# A minibinder against a Gfo/Idh/MocA-like oxidoreductase domain

The target was a Gfo/Idh/MocA-like oxidoreductase N-terminal domain-containing protein from Bacillota.

Target sequence: MINFGIIGAGNIANRFADSLSHFKDANLYAVACRGIEKAAAFQRKHPCQLIYDDYDELLSNKDIDIVYIAVPHGFHYLWISKALKKGKAVLCEKPATLNAEQMKSAK

Starting 92-residue binder: GEEFSDEEIEEIIEELAEEAEEAFEERVENPEALIEALLELGDGIPIIWRDPDTDEYRLFRLERDDSDAQANLLKAIAFAIYRVRRYKKANQ

A model of the two together, with the target as the first chain:
């Protein structure tokens, strides 16, 4: 069983969770949003064991193997870097409009 | 894009598991090289992890298919599971 975490709860996160539900060897383990009520609403649509309102707390959960990063533009590198430092594999959708400064700005 | 039935999705997942075994992985030695590799990607879904033995970044770039977003997400998920399963199997 491979445990997934999601950071963010927008339309992209919902589409990811729907696709993930088809994998028998994968589990949507946790979701983090910038508000616990938004995470709870996401959990009602996409059942998962844990919700967080703090992205760093999700990344510190040792039971999560893979993190899908669905944060707004300009924050991808920050959360990719943090997830990798915590030993997580990372998935994210790279938008074509992201530039070098946006990729680096979170240092 | 056109949505697939549950049965069609299961067939796609099985085909993707075989494809994931043959996929090429890039080594990326440092954070600056990772940023450059990500900038060189067009639209896509990068899969990134740290090799625990070498402490190097590994990158698999998933090219965007002209089919719908569901097919792209299924492929990304299947390939990510393949990478992590290899590490979990080695630790069992």
């Amino acid at each position: 069983m491979i445990n997934f975490g999601i950071i963010g709860a927008g339309n992209i996160a919902n589409r990811f969770a729907d696709s993930l539900s088809h994998f028998k060897d994968a589990n949507l383990y946790a979701v983090a949003c910038r508000g616990i009520e938004k995470a709870a609403a996401f959990q009602r649509k996409h059942p998962c064991q844990l919700i967080y309102d703090d992205y760093d707390e999700l990344l510190s959960n040792k039971d999560i193997d893979i993190v899908y990063i669905a944060v707004p533009h300009g924050f991808h590198y920050l959360w990719i870097s943090k997830a990798l430092k915590k030993g997580k594999a990372v998935l994210c959708e790279k938008p074509a409009t992201l530039n070098a400064e946006q990729m680096k700005s979170a240092k | 894009g056109e949505e697939f039935s549950d049965e069609e999705i299961e067939e796609i997942i099985e085909e993707l598991a075989e494809e994931a075994e043959e996929a090429f992985e890039e080594r990326v030695e440092n954070p600056e090289a990772l940023i450059e590799a990500l900038l060189e990607l067009g639209d896509g879904i990068p899969i990134i992890w740290r090799d625990p033995d070498t402490d190097e970044y590994r990158l698999f770039r998933l090219e965007r298919d002209d089919s719908d977003a569901q097919a792209n997400l299924l492929k990304a998920i299947a390939f990510a599971i393949y990478r992590v399963r290899r590490y979990k199997k080695a630790n069992q």

The site had three parts. The binder's third helix lay across a largely hydrophobic patch around target F16, L20 and F23. Its second strand ran beside target V90 to C92, and its second helix reached target Y77, A100 and M103. Target D25, D65 and E93 supplied salt bridges.

Structures and binding effects alike were evaluated in silico, not measured. Each trial modified the working design, meaning the best so far, and only predicted improvements were carried forward.

## Trial 1: I9→N + Y57→L + I77→M

Relative to the starting design, these substitutions made the predicted interaction much weaker. No reliable binding arrangement emerged. Binder I9 had touched target H22, binder Y57 had met target L84, and binder I77 had occupied the hydrophobic patch. Disturbing any of these contacts could have contributed.

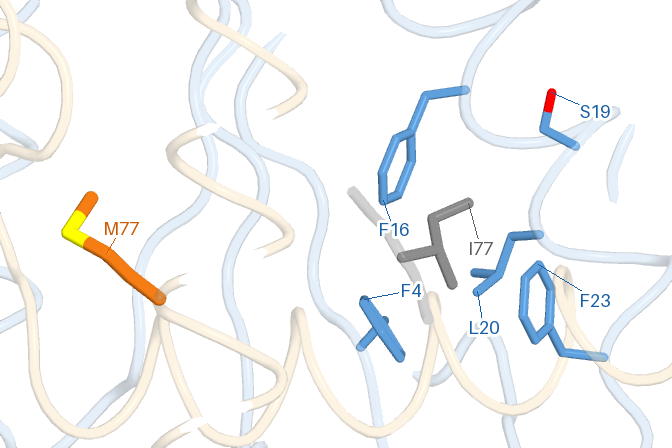
I77→M, overlaid on the earlier pose near target F16, L20 and F23, with the old side chain gray, the new orange and target residues blue. These views use one predicted model apiece and draw its polar contacts as dashes; some don't hold up in repeat predictions, and the text doesn't count them.

## Trial 2: P31→V + I35→Y + A78→H

In the modelled complex, this variant bound about as favorably as the working design. Binder V31 gained contact with target Y77, while binder Y35 and H78 kept their predecessors' partners, target Y77 and F23. Both rings apparently fitted, without net benefit to the combination.

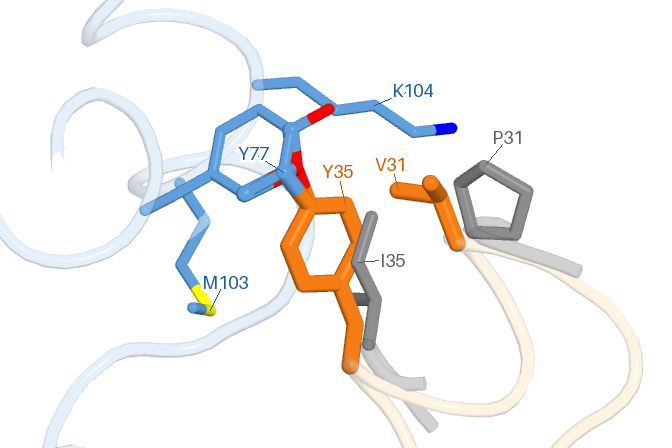
I35→Y and P31→V near target Y77, M103 and K104.

## Trial 3: I13→Q + G44→S + V84→T

This variant's affinity was estimated to be far below the working design's, and its placement was uncertain. Binder I13 had rested against target H22 and F23, and binder V84 against target I2, D65 and I66. Polar replacements may have undermined that packing, though their effects cannot be separated from G44→S near target K94.

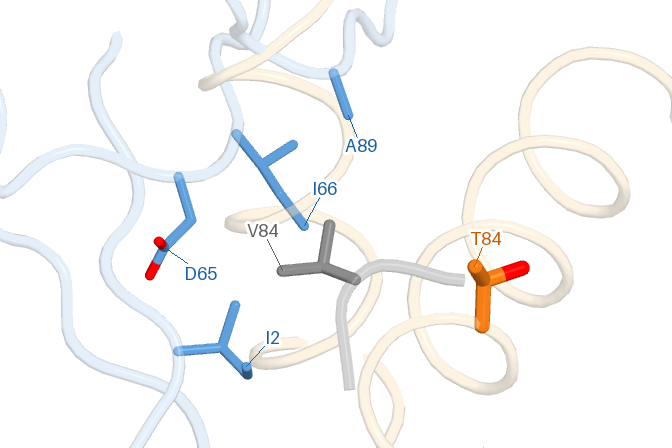
V84→T, overlaid on the earlier pose near target I2, D65 and I66.

## Trial 4: I9→L + A78→K + K88→R

Compared with the working design, this combination greatly weakened the predicted interaction. No dependable pose remained. Binder A78 had faced target F23, a plausibly awkward place for a long, charged lysine. Binder I9's contact with target H22 and binder K88's salt bridge to target D65 were also at stake, leaving the cause unresolved.

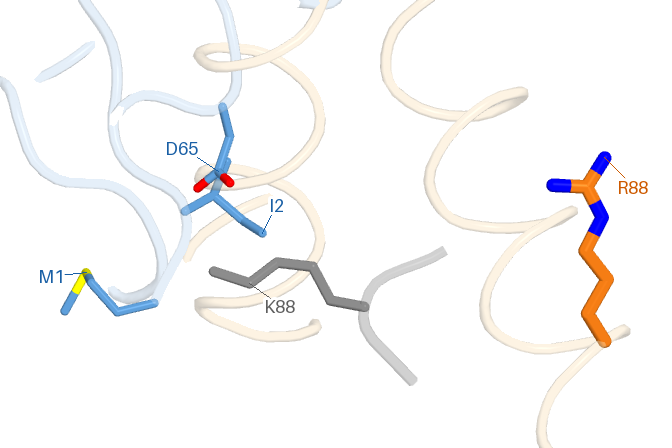
K88→R, overlaid on the earlier pose near target M1, I2 and D65.

## Trial 5: W49→F

The W49→F variant was computed to bind about as favorably as the working design. Phenylalanine preserved the contact with target A89, suggesting that tryptophan's larger ring system was unnecessary there.

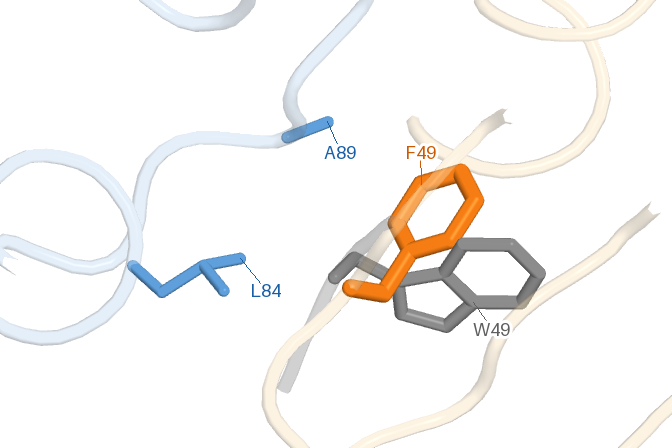
W49→F near target L84 and A89.

## Trial 6: L39→A + P46→E + K88→R

Estimated affinity stayed close to that of the working design. Binder A39 retained target A100 but lost M103, and binder R88 kept the salt bridge to target D65. Binder E46, which has the backbone NH that proline lacks, formed a main-chain hydrogen bond with target C92 and touched K94. Gains and losses may have cancelled.

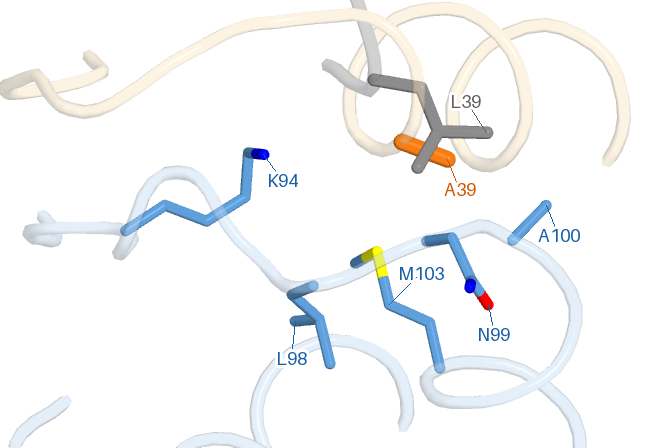
L39→A near target A100 and M103.

## Trial 7: L39→E

Relative to the working design, L39→E made the predicted interaction neither stronger nor weaker. Glutamate gave up leucine's contacts with target A100 and M103 and only grazed K94, so that packing appeared dispensable.

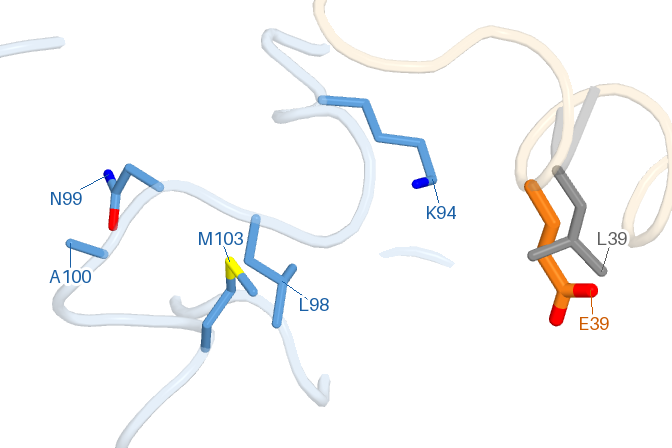
L39→E near target K94, A100 and M103.

## Trial 8: L38→D + W49→M + A80→R

This variant was modelled to bind far less favorably than the working design, and could not be placed with confidence. Binder A80 had sat against target L91, binder W49 against target A89, and binder L38 just within reach of target I80. Introducing charges into such nonpolar surroundings was a plausible cost, but no substitution was isolated.

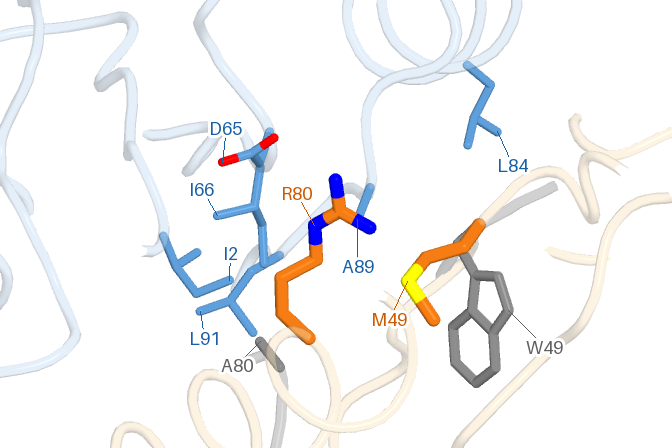
A80→R and W49→M near target I66, A89 and L91.

## Trial 9: G44→A + R50→I + Y57→S

The variant's estimated affinity was close to the working design's. Binder I50 settled against target L84 as position 57 largely withdrew from it, perhaps trading one nonpolar contact for another. Binder position 44 lost its glancing contact with target K94.

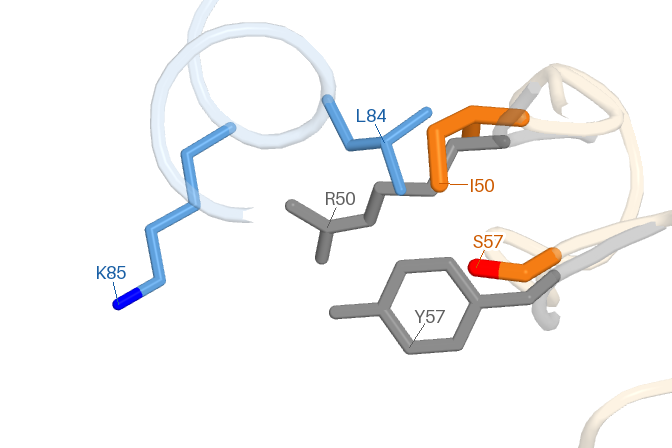
R50→I and Y57→S near target L84 and K85.

## Trial 10: R50→L

On its own, R50→L made the predicted interaction much weaker than the working design's, leaving no trustworthy pose. Binder R50 had only brushed target L84 and K85, and isoleucine had been tolerated in trial 9's combination. The contacts did not explain this result.

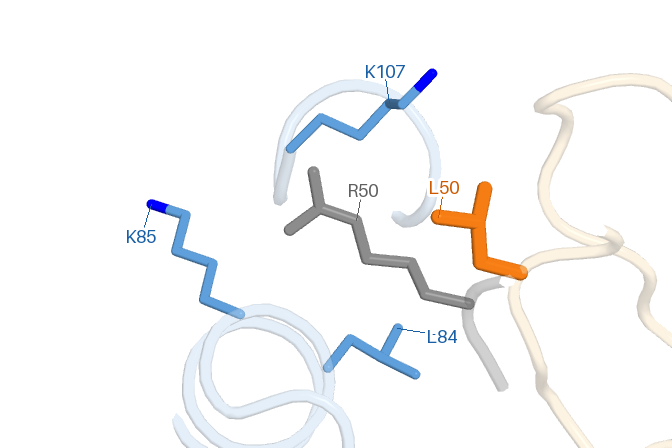
R50→L near target L84, K85 and K107.

## Trial 11: I9→Q + Y57→L + A80→L

In the modelled complex, this variant bound less favorably than the working design. Binder Q9 hydrogen-bonded to the backbone of target H22, K24 and D25, binder L57 retained target L84, and binder L80 reached target I66 as well as L91. Binder I13, however, lost target H22. The new contacts may not have repaid the cost of desolvating glutamine or accommodating leucine at position 80.

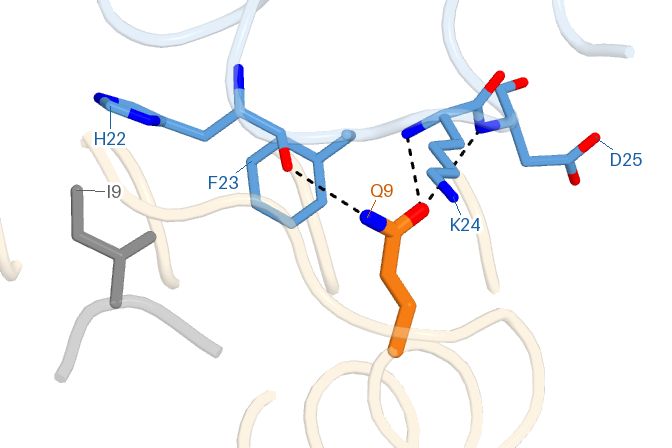
I9→Q near target H22, F23, K24 and D25, with the old binder overlaid on the new pose.

## Trial 12: P31→E + I35→F + L73→R

This variant's affinity was estimated to be higher, and it became the working design. Binder E31 hydrogen-bonded to target S81, where proline had made no steady contact. Binder F35 kept target Y77 and added M103 and K107. Binder R73 traded some of leucine's packing for hydrogen bonds to target S19 and the backbone of R15. Long polar side chains seemed to suit these polar groups, although the gain belonged to all three substitutions together.

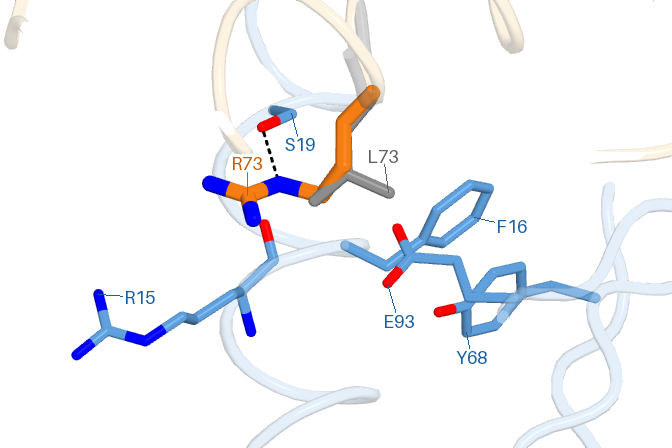
L73→R near target R15, F16 and S19.

## Trial 13: L34→F + R50→F + L74→F

Relative to the new working design, these phenylalanines weakened the predicted interaction. Binder F34 engaged target I80 and L84, and binder F74 added target H22. Meanwhile, binder position 50 loosened its contact with target L84, and binder I13 and I81 lost target H22 and A26, respectively. The added bulk may have displaced useful packing.

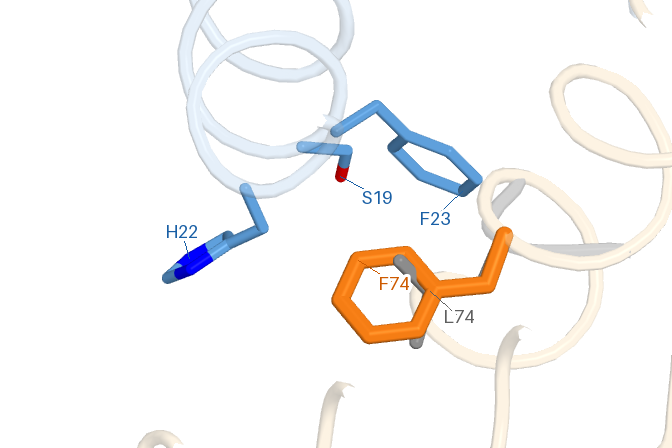
L74→F near target S19, H22 and F23.

## Trial 14: F4→Y + P46→S + A69→E

This variant was computed to bind more favorably than the working design and replaced it. Binder S46 exchanged proline's packing for a backbone hydrogen bond with target C92, and binder G44 formed another with target K94. Binder positions 4 and 69 had no steady target contact before or after. Extended strand pairing was a plausible explanation, but it was not isolated, and removing proline in trial 6 had brought no net gain.

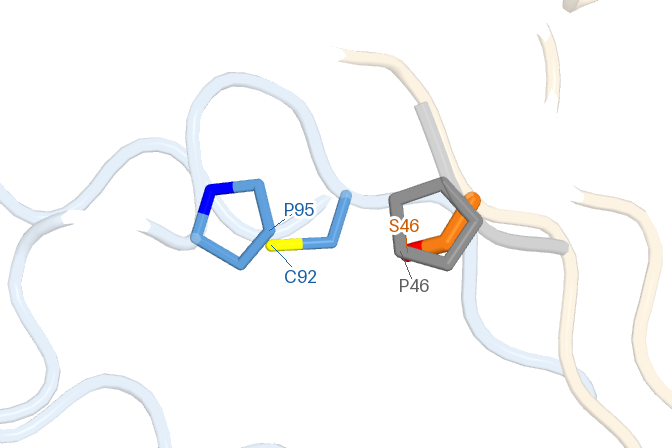
P46→S near target C92 and P95.

## Trial 15: D43→Q + R50→L + A80→R

Estimated affinity fell far below that of the working design. Binder Q43 lost faint contacts with target K94 and A96, binder L50 only skimmed target L84, and binder R80 pressed against target I66. The binder shifted, and its R73 lost the hydrogen bonds to target R15 and S19. Arginine may have crowded the interface, although R50→L alone had already caused a large predicted loss.

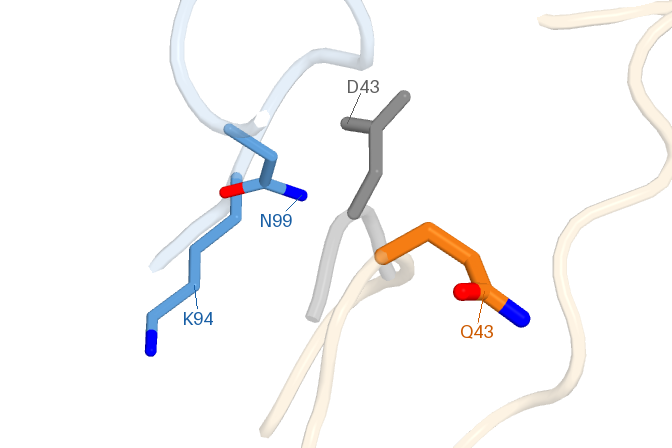
D43→Q near target K94 and N99.

## Trial 16: I77→L

Relative to the working design, I77→L strengthened the predicted interaction and was carried forward. Leucine retained target F16, S19, L20 and F23 and also reached F4. Binder Y82 gained packing against target F23 and a hydrogen bond to D25, while binder R73 lost its bond to the backbone of target R15. Moving the side-chain branch outward by one carbon apparently improved the hydrophobic fit without adding size.

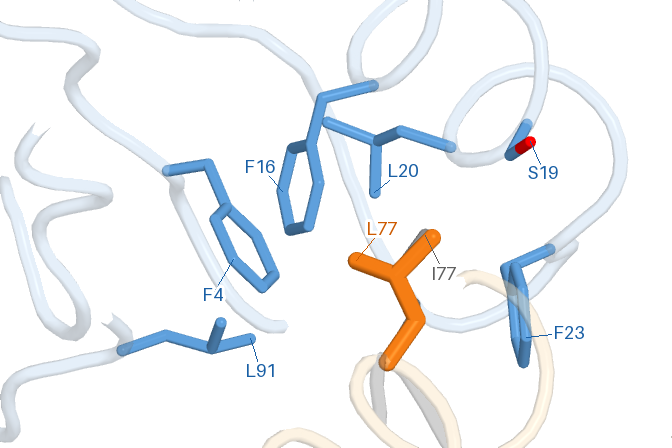
I77→L among target F4, F16, S19, L20 and F23.

## Trial 17: L39→E

This variant's affinity was estimated to be close to the working design's, so leucine stayed. Glutamate exchanged contacts with target A100 and M103 for a hydrogen bond to Y77 and a salt bridge to K94, while binder I81 and Y82 lost some packing. Even with polar partners, it offered no apparent advantage.

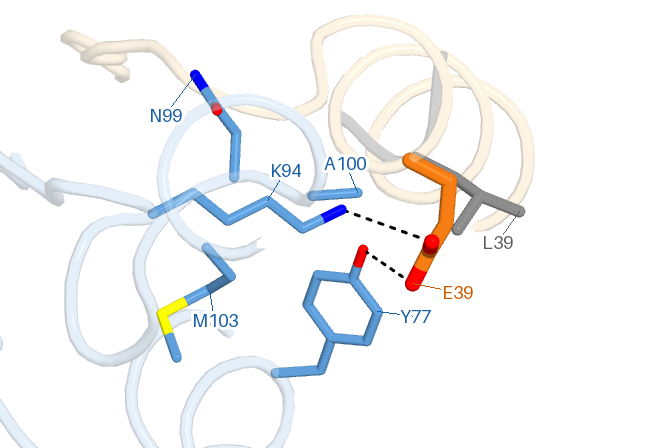
L39→E near target Y77, K94, A100 and M103.

## The final design

The best design came from trial 16, with a confidently modelled interface and predicted binding far better than at the start. It carried F4→Y + P31→E + I35→F + P46→S + A69→E + L73→R + I77→L.

Final sequence: GEEYSDEEIEEIIEELAEEAEEAFEERVENEEALFEALLELGDGISIIWRDPDTDEYRLFRLERDDSDEQANRLKALAFAIYRVRRYKKANQ

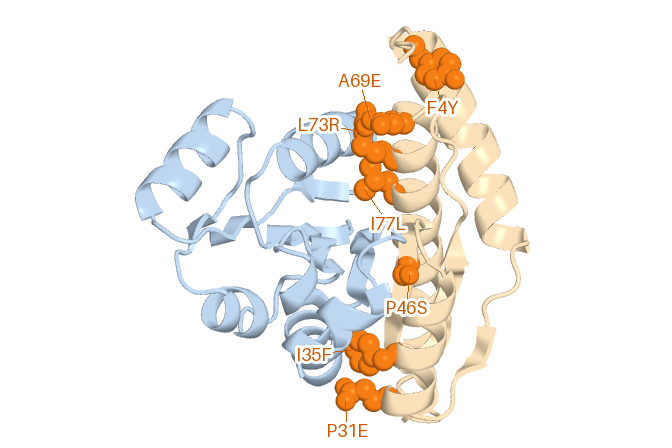
The final complex, with the target pale blue, the binder pale orange and substituted side chains as orange spheres.

## What this target wants from a binder

The predictions favored a helix presenting well-fitted aliphatic side chains, binder L77 and I81, to the patch around target F4, F16 and F23. Leucine at 77 was the only improvement traced to a single substitution. Polar partners surrounded this core: binder R73 for target S19, binder Y82 and R85 for target D25, and a basic residue at binder position 88 for target D65.

They also favored, within combinations, a binder strand free of proline at 46 and paired with the backbone of target V90, C92 and K94. An aromatic residue at binder position 35 met target Y77, and a hydrogen-bond acceptor at binder position 31 met target S81. Binder position 39 was permissive, and 49 accepted a smaller aromatic ring.

The predictions argued directly against leucine at binder position 50. Less certainly, because the substitutions came in groups, they disfavored bulk or charge at binder position 80, polar replacements at 13 and 84, and several added phenylalanines at once. Extra contacts alone did not ensure better predicted binding.